A binder for this site must cover a largely helical surface where aromatic and aliphatic side chains lie among acidic and basic ones, burying the nonpolar groups without stranding a charge. The target is a DUF7803 domain-containing protein from Pentapetalae, and the binder is an antibody Fv. All structures and binding outcomes here are computed, not measured.

Target sequence: MPLDLAKERASQLESETTTLDRRLILASGIEGAEGFRQRWSLHGRLTDTKKRLEALKQGLENRKNKDNITASIKALTTRKWFFW

Starting design: VH: QVQLVQSGAEVKKPGASVKVSCKASGYDIKFYAMHWVRQAPGQGLEWMGTIDPIFRNINYAQKFQGRVSMTRDTSTSTVYMELSSLRYEDTAVYYCARLRIYRHSSDSDDDDDNFDYWGQGTLVTVSS VL: QSVLTQPASVSGSPGQSITISCTGTSSDVGAHDFLSWYQQHPGKAPKLMIYEASKRASGVSSRFSGSKSGNTASLTISGLQAEDEADYYCFSFASNNTFVFGGGTKLTVL

A model of the two together, with the target as the first chain:
């Protein structure tokens, strides 16, 4: 996944998490079986969204660390480049 | 493979506190609730409470409200239960468990979705 | 306080079927399907048998089935075997993110 798309996807997942959290608060005010079903559905969706966001953030941090190492090697070796 | 490994047996005097640890491996505790359940000798199972990172809440059974505290340390993948003002009737085996009952992933890639995972239990004896 | 009522004991002979009941209220057992059944042999942690009232947990024999009608959930064990002798608990989501175990049922295989 290109870096720009990864950053945009992370932003979308963060927005989705905020929306789901708000819906969960509203669902906690609904009594009976319907409120229970909504809270359970939101719990599952929040779990999945948070897992995806964490994985994507870790991937972005790994790319950043790799870029920093490459820049350090480049500075030491005066224009030599690592190929991926 | 998910494992829950609890701290060892403890002997406490009435009025003391006990803190039981539950170290999780094989999954990330940031995404799953942990329940604590106890069982006094010869008695049934008793739910004590849940720490739920998705709902971002901690709920205790009314019986333990004010005496129990559940915490977690994600850096060590460990969940804790502390019970204070111990009485003789608090003598029990204490379990941590990741329960299936309300966790419902919409991601079908979770191979362990239809399992519970239980710690081995920690005997806490309250004795003079 | 939610209470789930189970018979204290049931018994059956090898090869028979038995049913263990778990009675709650319209606010818990009657309100949703998030009810589980656990088997516990002496000295061991509980084992999940049934979740969502009627679904078998992974690796559980088809001799175990769950159902629910009104405010009562039922665990049925067909073709009783000696290893089925254990304690059985229902466990339900109650209210406000709280949970409750039934009192437990001792199954004796005679």
């Amino acid at each position: 996944m290109p870096l720009d798309l990864a950053k945009e996807r992370a932003s979308q997942l963060e927005s989705e998490t905020t929306t789901l959290d708000r819906r969960l608060i509203l669902a906690s005010g609904i009594e009976g079986a319907e409120g229970f079903r909504q809270r359970w559905s939101l719990h599952g969706r929040l779990t999945d969204t948070k897992k995806r966001l964490e994985a994507l953030k870790q991937g972005l941090e790994n790319r950043k660390n790799k870029d920093n190492i490459t820049a350090s090697i480049k500075a030491l070796t005066t224009r030599k480049w690592f190929f991926w | 493979q998910v494992q829950l490994v609890q701290s060892g047996a403890e002997v406490k005097k009435p009025g003391a506190s006990v803190k039981v640890s539950c170290k999780a491996s094989g999954y990330d505790i940031k995404f799953y609730a942990m329940h604590w359940v106890r069982q006094a000798p010869g008695q049934g199972l008793e739910w004590m409470g849940t720490i739920d990172p998705i709902f971002r809440n901690i709920n205790y059974a009314q019986k333990f409200q004010g005496r129990v505290s559940m915490t977690r340390d994600t850096s060590t993948s460990t969940v804790y239960m502390e019970l204070s003002s111990l009485r003789y009737e608090d003598t029990a085996v204490y379990y941590c468990a990741r329960l299936r009952i309300y966790r419902h992933s919409s991601d079908s890639d979770d191979d362990d979705d239809n399992f519970d995972y239980w710690g081995q239990g920690t005997l806490v004896t309250v004795s003079s | 306080q939610s209470v789930l009522t189970q018979p204290a004991s049931v018994s059956g002979s090898p090869g028979q079927s038995i049913t263990i009941s778990c009675t709650g209220t319209s606010s818990d057992v009657g309100a949703h399907d998030f009810l589980s059944w656990y088997q516990q042999h002496p000295g061991k942690a509980p084992k999940l048998m049934i979740y969502e009232a009627s679904k078998r947990a992974s690796g559980v024999s088809s001799r175990f089935s769950g159902s629910k009608s009104g405010n009562t959930a039922s665990l049925t064990i067909s073709g009783l075997q000696a290893e089925d002798e254990a304690d059985y608990y229902c466990f339900s989501f109650a209210s406000n993110n709280t949970f409750v175990f039934g009192g437990g049922t001792k199954l004796t295989v005679l």

Numbering is sequential along each chain. Binder residues are labelled heavy or light, and the starting design serves as the first lead.

If heavy Y102V, light F34W and light F93G are introduced, predicted binding weakens sharply. The original rings cover target F36, W40 and H43, and the variant has no reliable pose. Disruption of this aromatic cluster is a plausible cause.

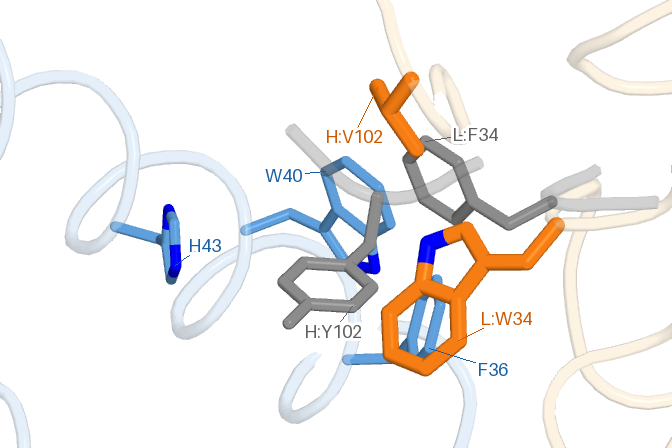
Light F34W and heavy Y102V overlaid on the earlier pose near target F36, W40 and H43, with old side chains gray, new ones orange and target residues blue. Dashes in these pictures mark polar contacts in a single prediction; the description keeps to bonds found in a majority of the models.

With heavy I54V, F55P and S105Y introduced, computed affinity falls steeply. In the lead, the two CDR-H2 residues lie against target L24, H43, L46 and T47, while the serine hydrogen-bonds to target D48. The variant cannot be placed confidently, perhaps because smaller side chains leave the nonpolar patch underfilled.

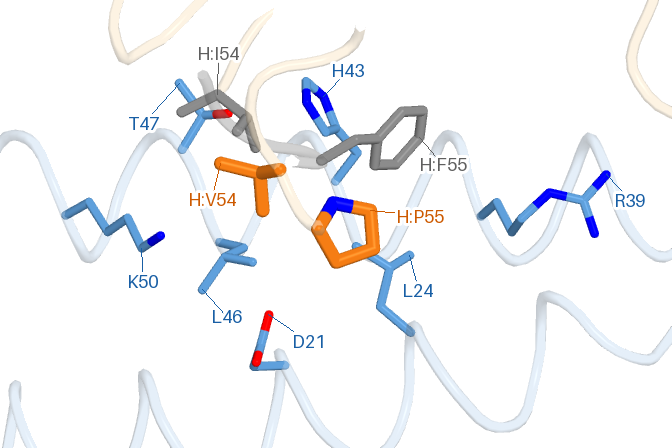
Heavy I54V and F55P near target L24, H43, L46 and T47.

With heavy P53D, R56S and I101V installed, the Fv is predicted to be a far inferior binder, and its pose is uncertain. The proline and isoleucine only graze the target, but the arginine forms a salt bridge with target D21, despite lying near target K50. These contacts single out no cause.

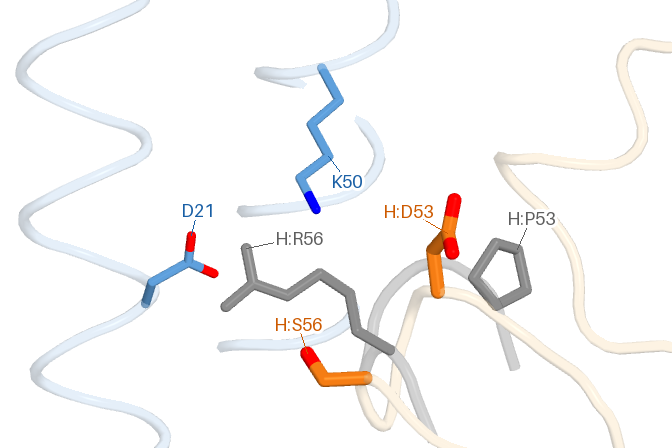
Heavy R56S and P53D overlaid on the earlier pose near target D21 and K50.

Engineering in heavy I54P, heavy D107I and light F34M gives a much looser modelled partner, with no dependable pose. The aspartate is peripheral, so the likelier losses are the isoleucine against target H43, L46 and T47 and the phenylalanine against target F36 and W40.

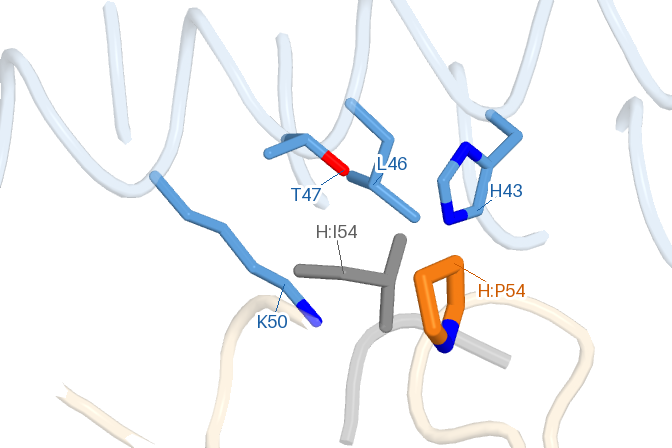
Heavy I54P near target H43, L46, T47 and K50.

The heavy F31Q, heavy P53E and light F93L form is expected to grip the target far less tightly. Its placement is unresolved. Heavy F31 had rested on target K50, K51 and E54, whose aliphatic stems may suit a flat ring better than an amide, although the accompanying substitutions could contribute.

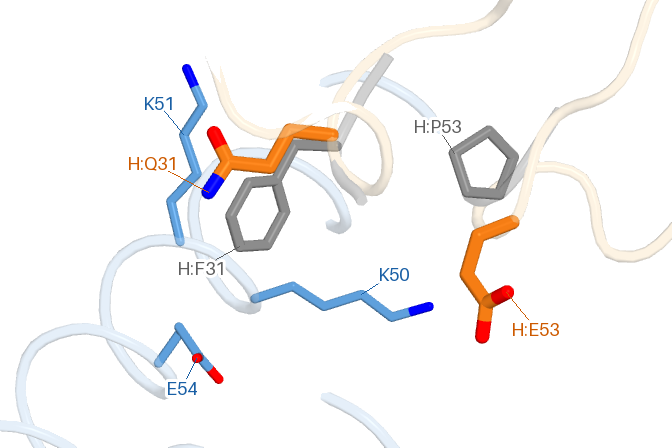
Heavy F31Q and P53E overlaid on the earlier pose near target K50, K51 and E54.

If heavy F55L, light A31Y and light H32M are introduced, predicted binding improves, and this design becomes the current lead. The pose shifts. Leucine keeps the contacts with target L24 and H43, and tyrosine covers target G32 and A33, the latter only brushed by alanine. Methionine gives up the histidine's contact with target F36. Light D28 also gains a hydrogen bond to the backbone of target A33. Better coverage of this edge may explain the gain, but no substitution is isolated.

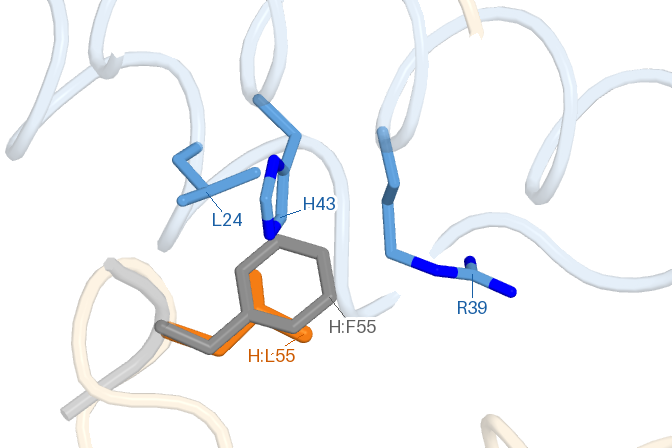
Heavy F55L near target L24, R39 and H43.

With heavy K30L and light G30L introduced, computed affinity drops far below that of the current lead. Light L30 now leans on target A33, but two salt bridges disappear: heavy K30 to target E54, and light D33 to target R37. Bulk at light 30 may disturb the neighbouring loop.

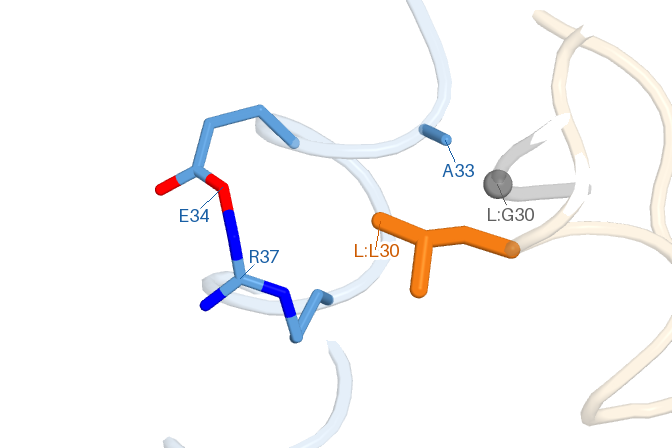
Light G30L near target A33, E34 and R37.

With heavy R56N and I101H installed, the model gives a roughly equivalent binder, and the lead stands. Asparagine removes a positive charge near target K50 but makes no lasting contact. Histidine touches and hydrogen-bonds to target H43, which the isoleucine did not. These apparent advantages bring no net gain.

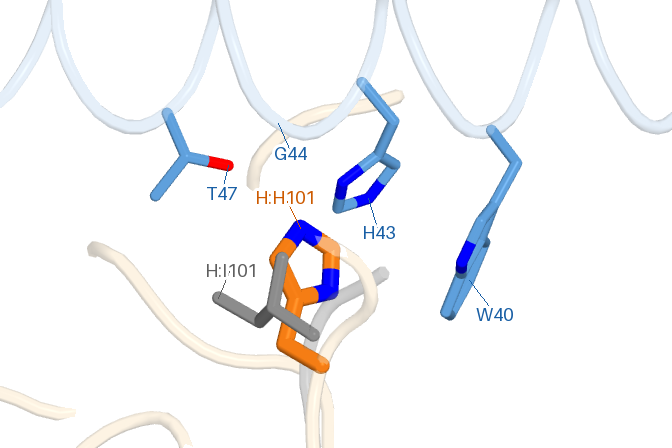
Heavy I101H near target W40, H43, G44 and T47.

If heavy F31L, heavy Y32G and light Y31L are engineered in, the target is expected to find a much looser partner. No credible pose emerges. The lost rings had covered target K50, K51, E54, G32 and A33, and heavy Y32 also hydrogen-bonded to target K51. Leucine and glycine probably cannot supply the same broad surfaces.

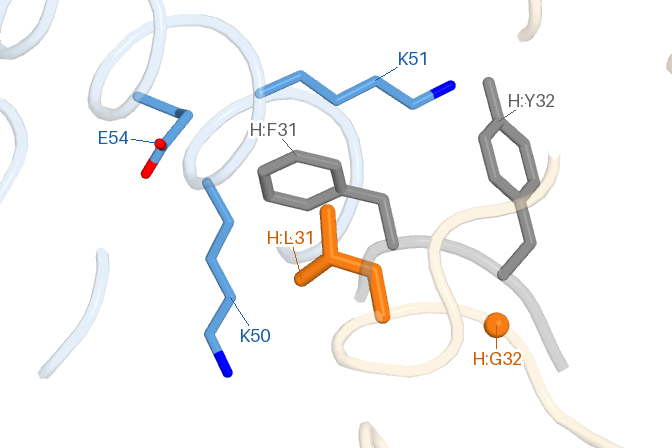
Heavy F31L and Y32G near target K50, K51 and E54.

The heavy F31A and L55K form has a far weaker predicted grip and no trustworthy pose. Alanine removes the ring from target K50, K51 and E54, while lysine puts a charge where leucine met target L24 and H43. Either could be costly.

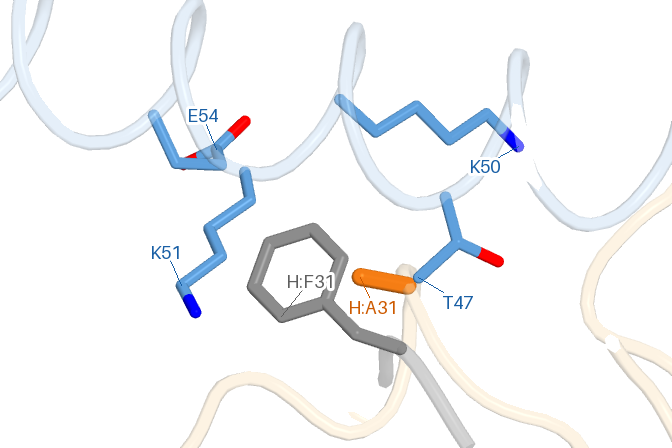
Heavy F31A near target T47, K50, K51 and E54.

If heavy D52Y and light F93D are introduced, modelled binding weakens greatly, and the complex is poorly defined. The heavy-chain aspartate had hydrogen-bonded to target H43, and the phenylalanine had met target F36. Tyrosine may crowd the first site, and a carboxylate is a poor match for the second.

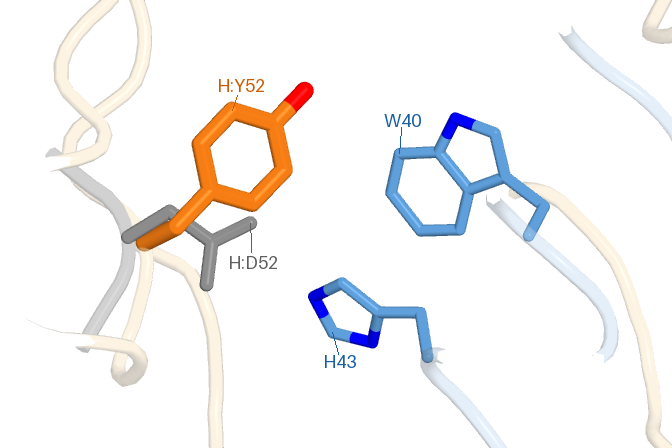
Heavy D52Y overlaid on the earlier pose near target W40 and H43.

With heavy Y32E and D52S introduced, predicted affinity falls markedly. Glutamate forms a salt bridge with target K51, serine keeps a hydrogen bond to target H43, and heavy L55 reaches target W40. Both substituted positions lose their close packing, however, which suggests that polar pairing alone is insufficient here.

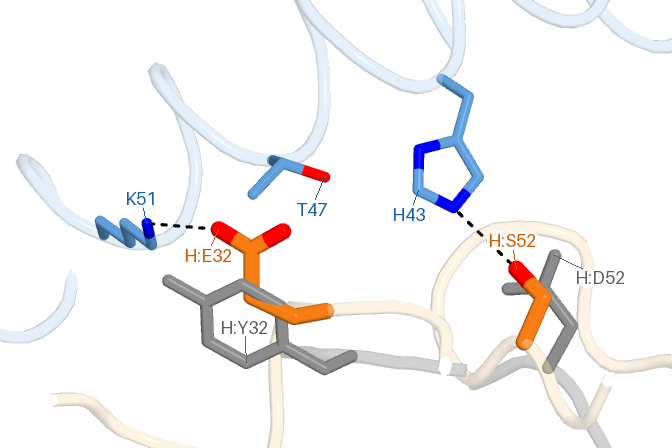
Heavy Y32E and D52S near target H43, T47 and K51.

With heavy Y32R, heavy L55W and light F93D installed, the computed result is a much inferior binder with no settled pose. Arginine could repel the tyrosine's partner, target K51. Tryptophan may be too large beside target L24 and H43, and aspartate again replaces a nonpolar contact with target F36.

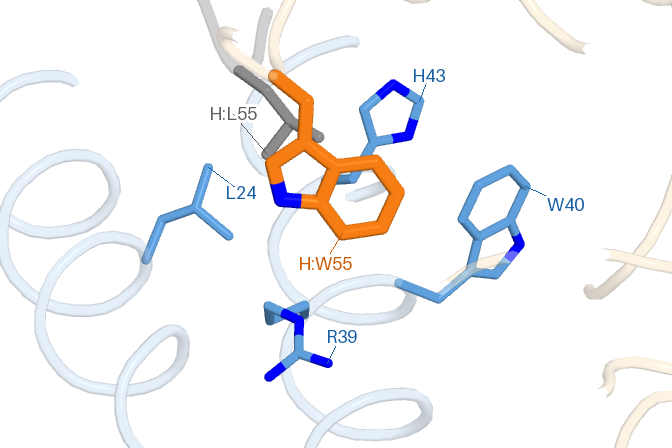
Heavy L55W near target L24, R39, W40 and H43.

Engineering in heavy R56P, heavy I101F and light F93L leaves an essentially unchanged partner in the model, so the lead is kept. Proline removes the charge near target K50, phenylalanine gains contact with target W40, and leucine still meets target F36. Heavy L55 loses target L24, possibly offsetting any gain. Light 93 apparently does not need an aromatic ring.

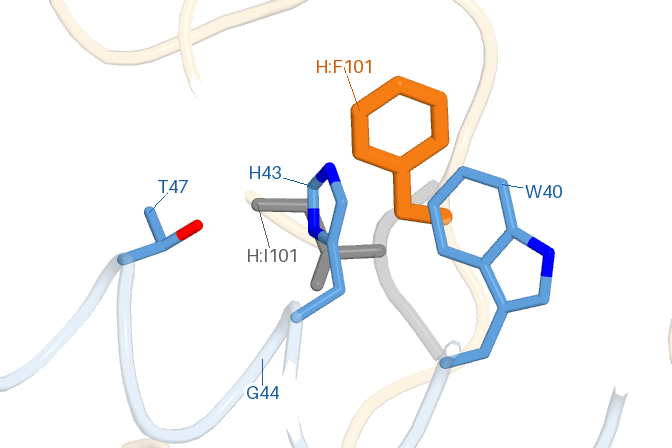
Heavy I101F near target W40, H43, G44 and T47.

The heavy F31D, light Y31I and light F99L form is predicted to hold the target much less tightly, and its position is uncertain. Light F99 had no persistent contact, so suspicion falls on the other two rings, against target K50, K51 and E54 and against target G32 and A33.

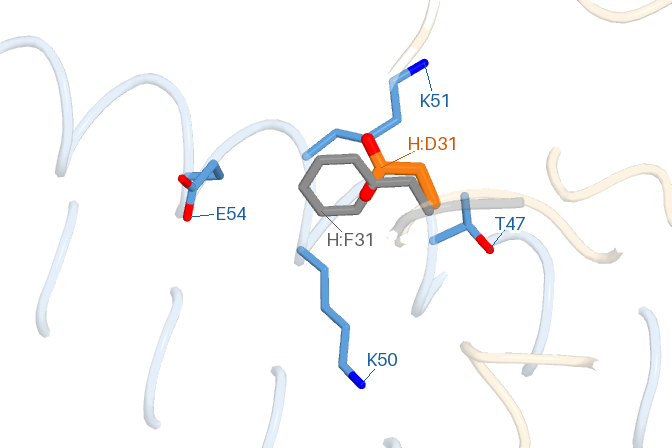
Heavy F31D overlaid on the earlier pose near target K50, K51 and E54.

If heavy S105Y and light F93V are introduced, computed binding improves, and both are carried forward. The serine makes no stable contact in the shifted pose. Tyrosine lies over target G44 and R45, where the glycine plausibly leaves room for a ring, and its backbone hydrogen-bonds to target D48. Valine maintains contact with target F36, and heavy R103 no longer sits near the like charge of target K51. The earlier failure involving heavy S105Y may therefore reflect its companion substitutions or the different pose.

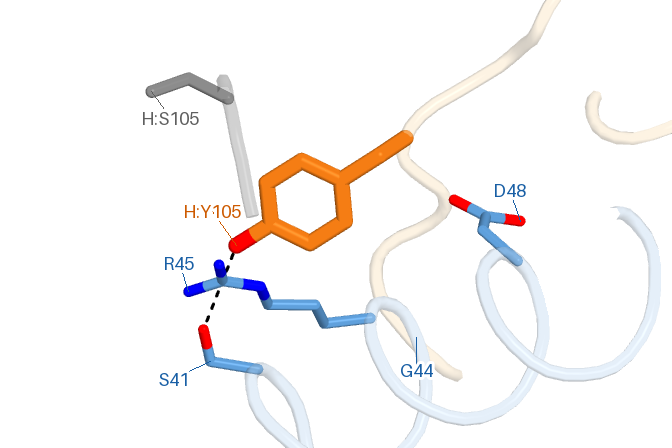
Heavy S105Y near target S41, G44, R45 and D48, with the old binder overlaid on the new pose.

With heavy H104S and light V93P introduced, predicted affinity rises, making this the current lead. Serine gives up the histidine's marginal contact with target T47 and D48, and proline still meets target F36. The gains lie elsewhere: heavy Y102 reaches target R39, and heavy R103 hydrogen-bonds to target S41 and, backbone to backbone, to target W40. Light D28 loses target A33. Better seating of CDR-H3 is the likely explanation.

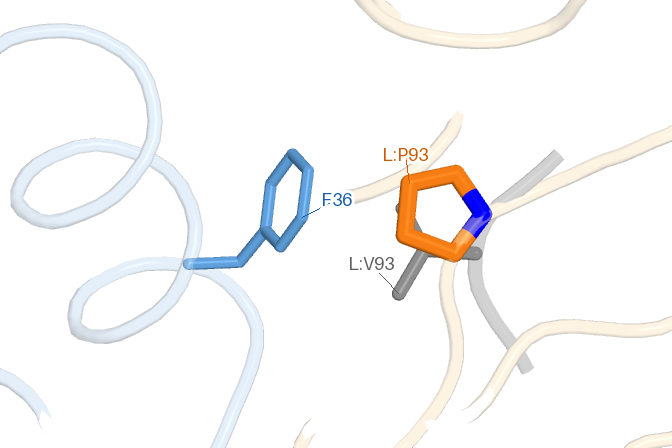
Light V93P beside target F36.

With heavy K30Y and light G30D installed, the Fv is modelled as an about equivalent binder, and neither is retained. The salt bridge to target E54 is lost, and the aspartate, like glycine, only skims target A33 and R37. Light Y31 also loses target F36. In possible compensation, heavy D113 pairs with target K51, and light D28 regains its hydrogen bond to target A33.

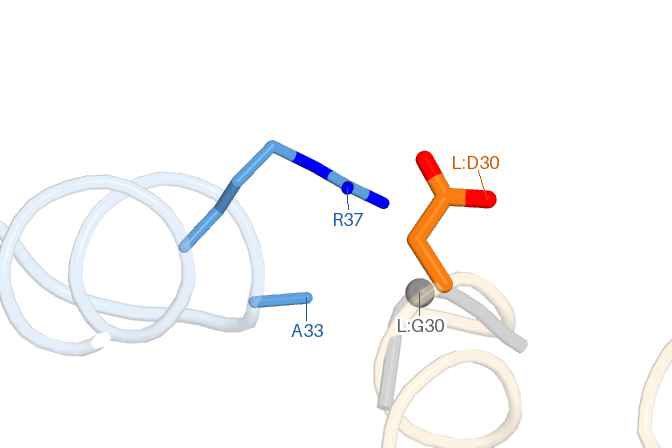
Light G30D near target A33 and R37.

The best design carries heavy F55L, H104S and S105Y with light A31Y, H32M and F93P. It has a confidently modelled interface and is predicted to bind far better than the starting design.

Best design: VH: QVQLVQSGAEVKKPGASVKVSCKASGYDIKFYAMHWVRQAPGQGLEWMGTIDPILRNINYAQKFQGRVSMTRDTSTSTVYMELSSLRYEDTAVYYCARLRIYRSYSDSDDDDDNFDYWGQGTLVTVSS VL: QSVLTQPASVSGSPGQSITISCTGTSSDVGYMDFLSWYQQHPGKAPKLMIYEASKRASGVSSRFSGSKSGNTASLTISGLQAEDEADYYCFSPASNNTFVFGGGTKLTVL

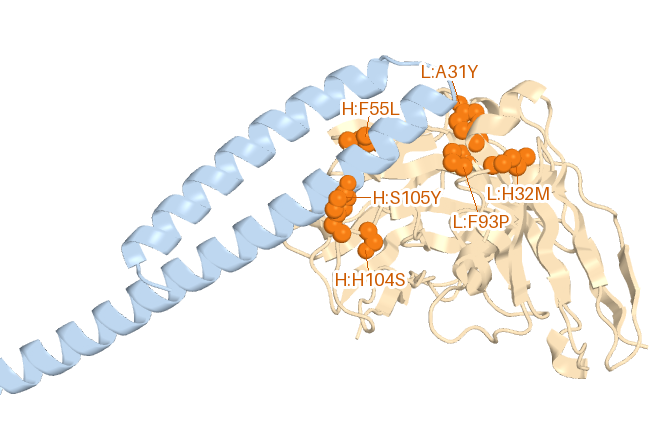
The whole final complex, with the target pale blue, the binder pale orange and side chains that differ from the start as orange spheres.

The predictions favor broad nonpolar coverage supported by polar contacts, though grouped substitutions make each preference an inference. Around target F36 and W40, they favor rings at heavy 102, light 31 and light 34, with a compact nonpolar residue such as proline or valine at light 93. The patch at target L24, H43, L46 and T47 suits heavy I54 and L55, with heavy D52 hydrogen-bonding to the histidine. The stems of target K50, K51 and E54 suit aromatic residues at heavy 31 and 32. In CDR-H3, heavy Y105 covers target G44 and R45, while heavy R103 bonds to target W40 and S41. Light D33 pairs with target R37, whereas the charges at heavy 30 and 56 appear replaceable.

The predictions disfavor removing the rings at heavy 31 and 32, even in exchange for a salt bridge. They also weigh against proline at heavy 54 or 55, lysine or tryptophan at heavy 55, replacement of heavy D52, leucine at light 30 and aspartate at light 93.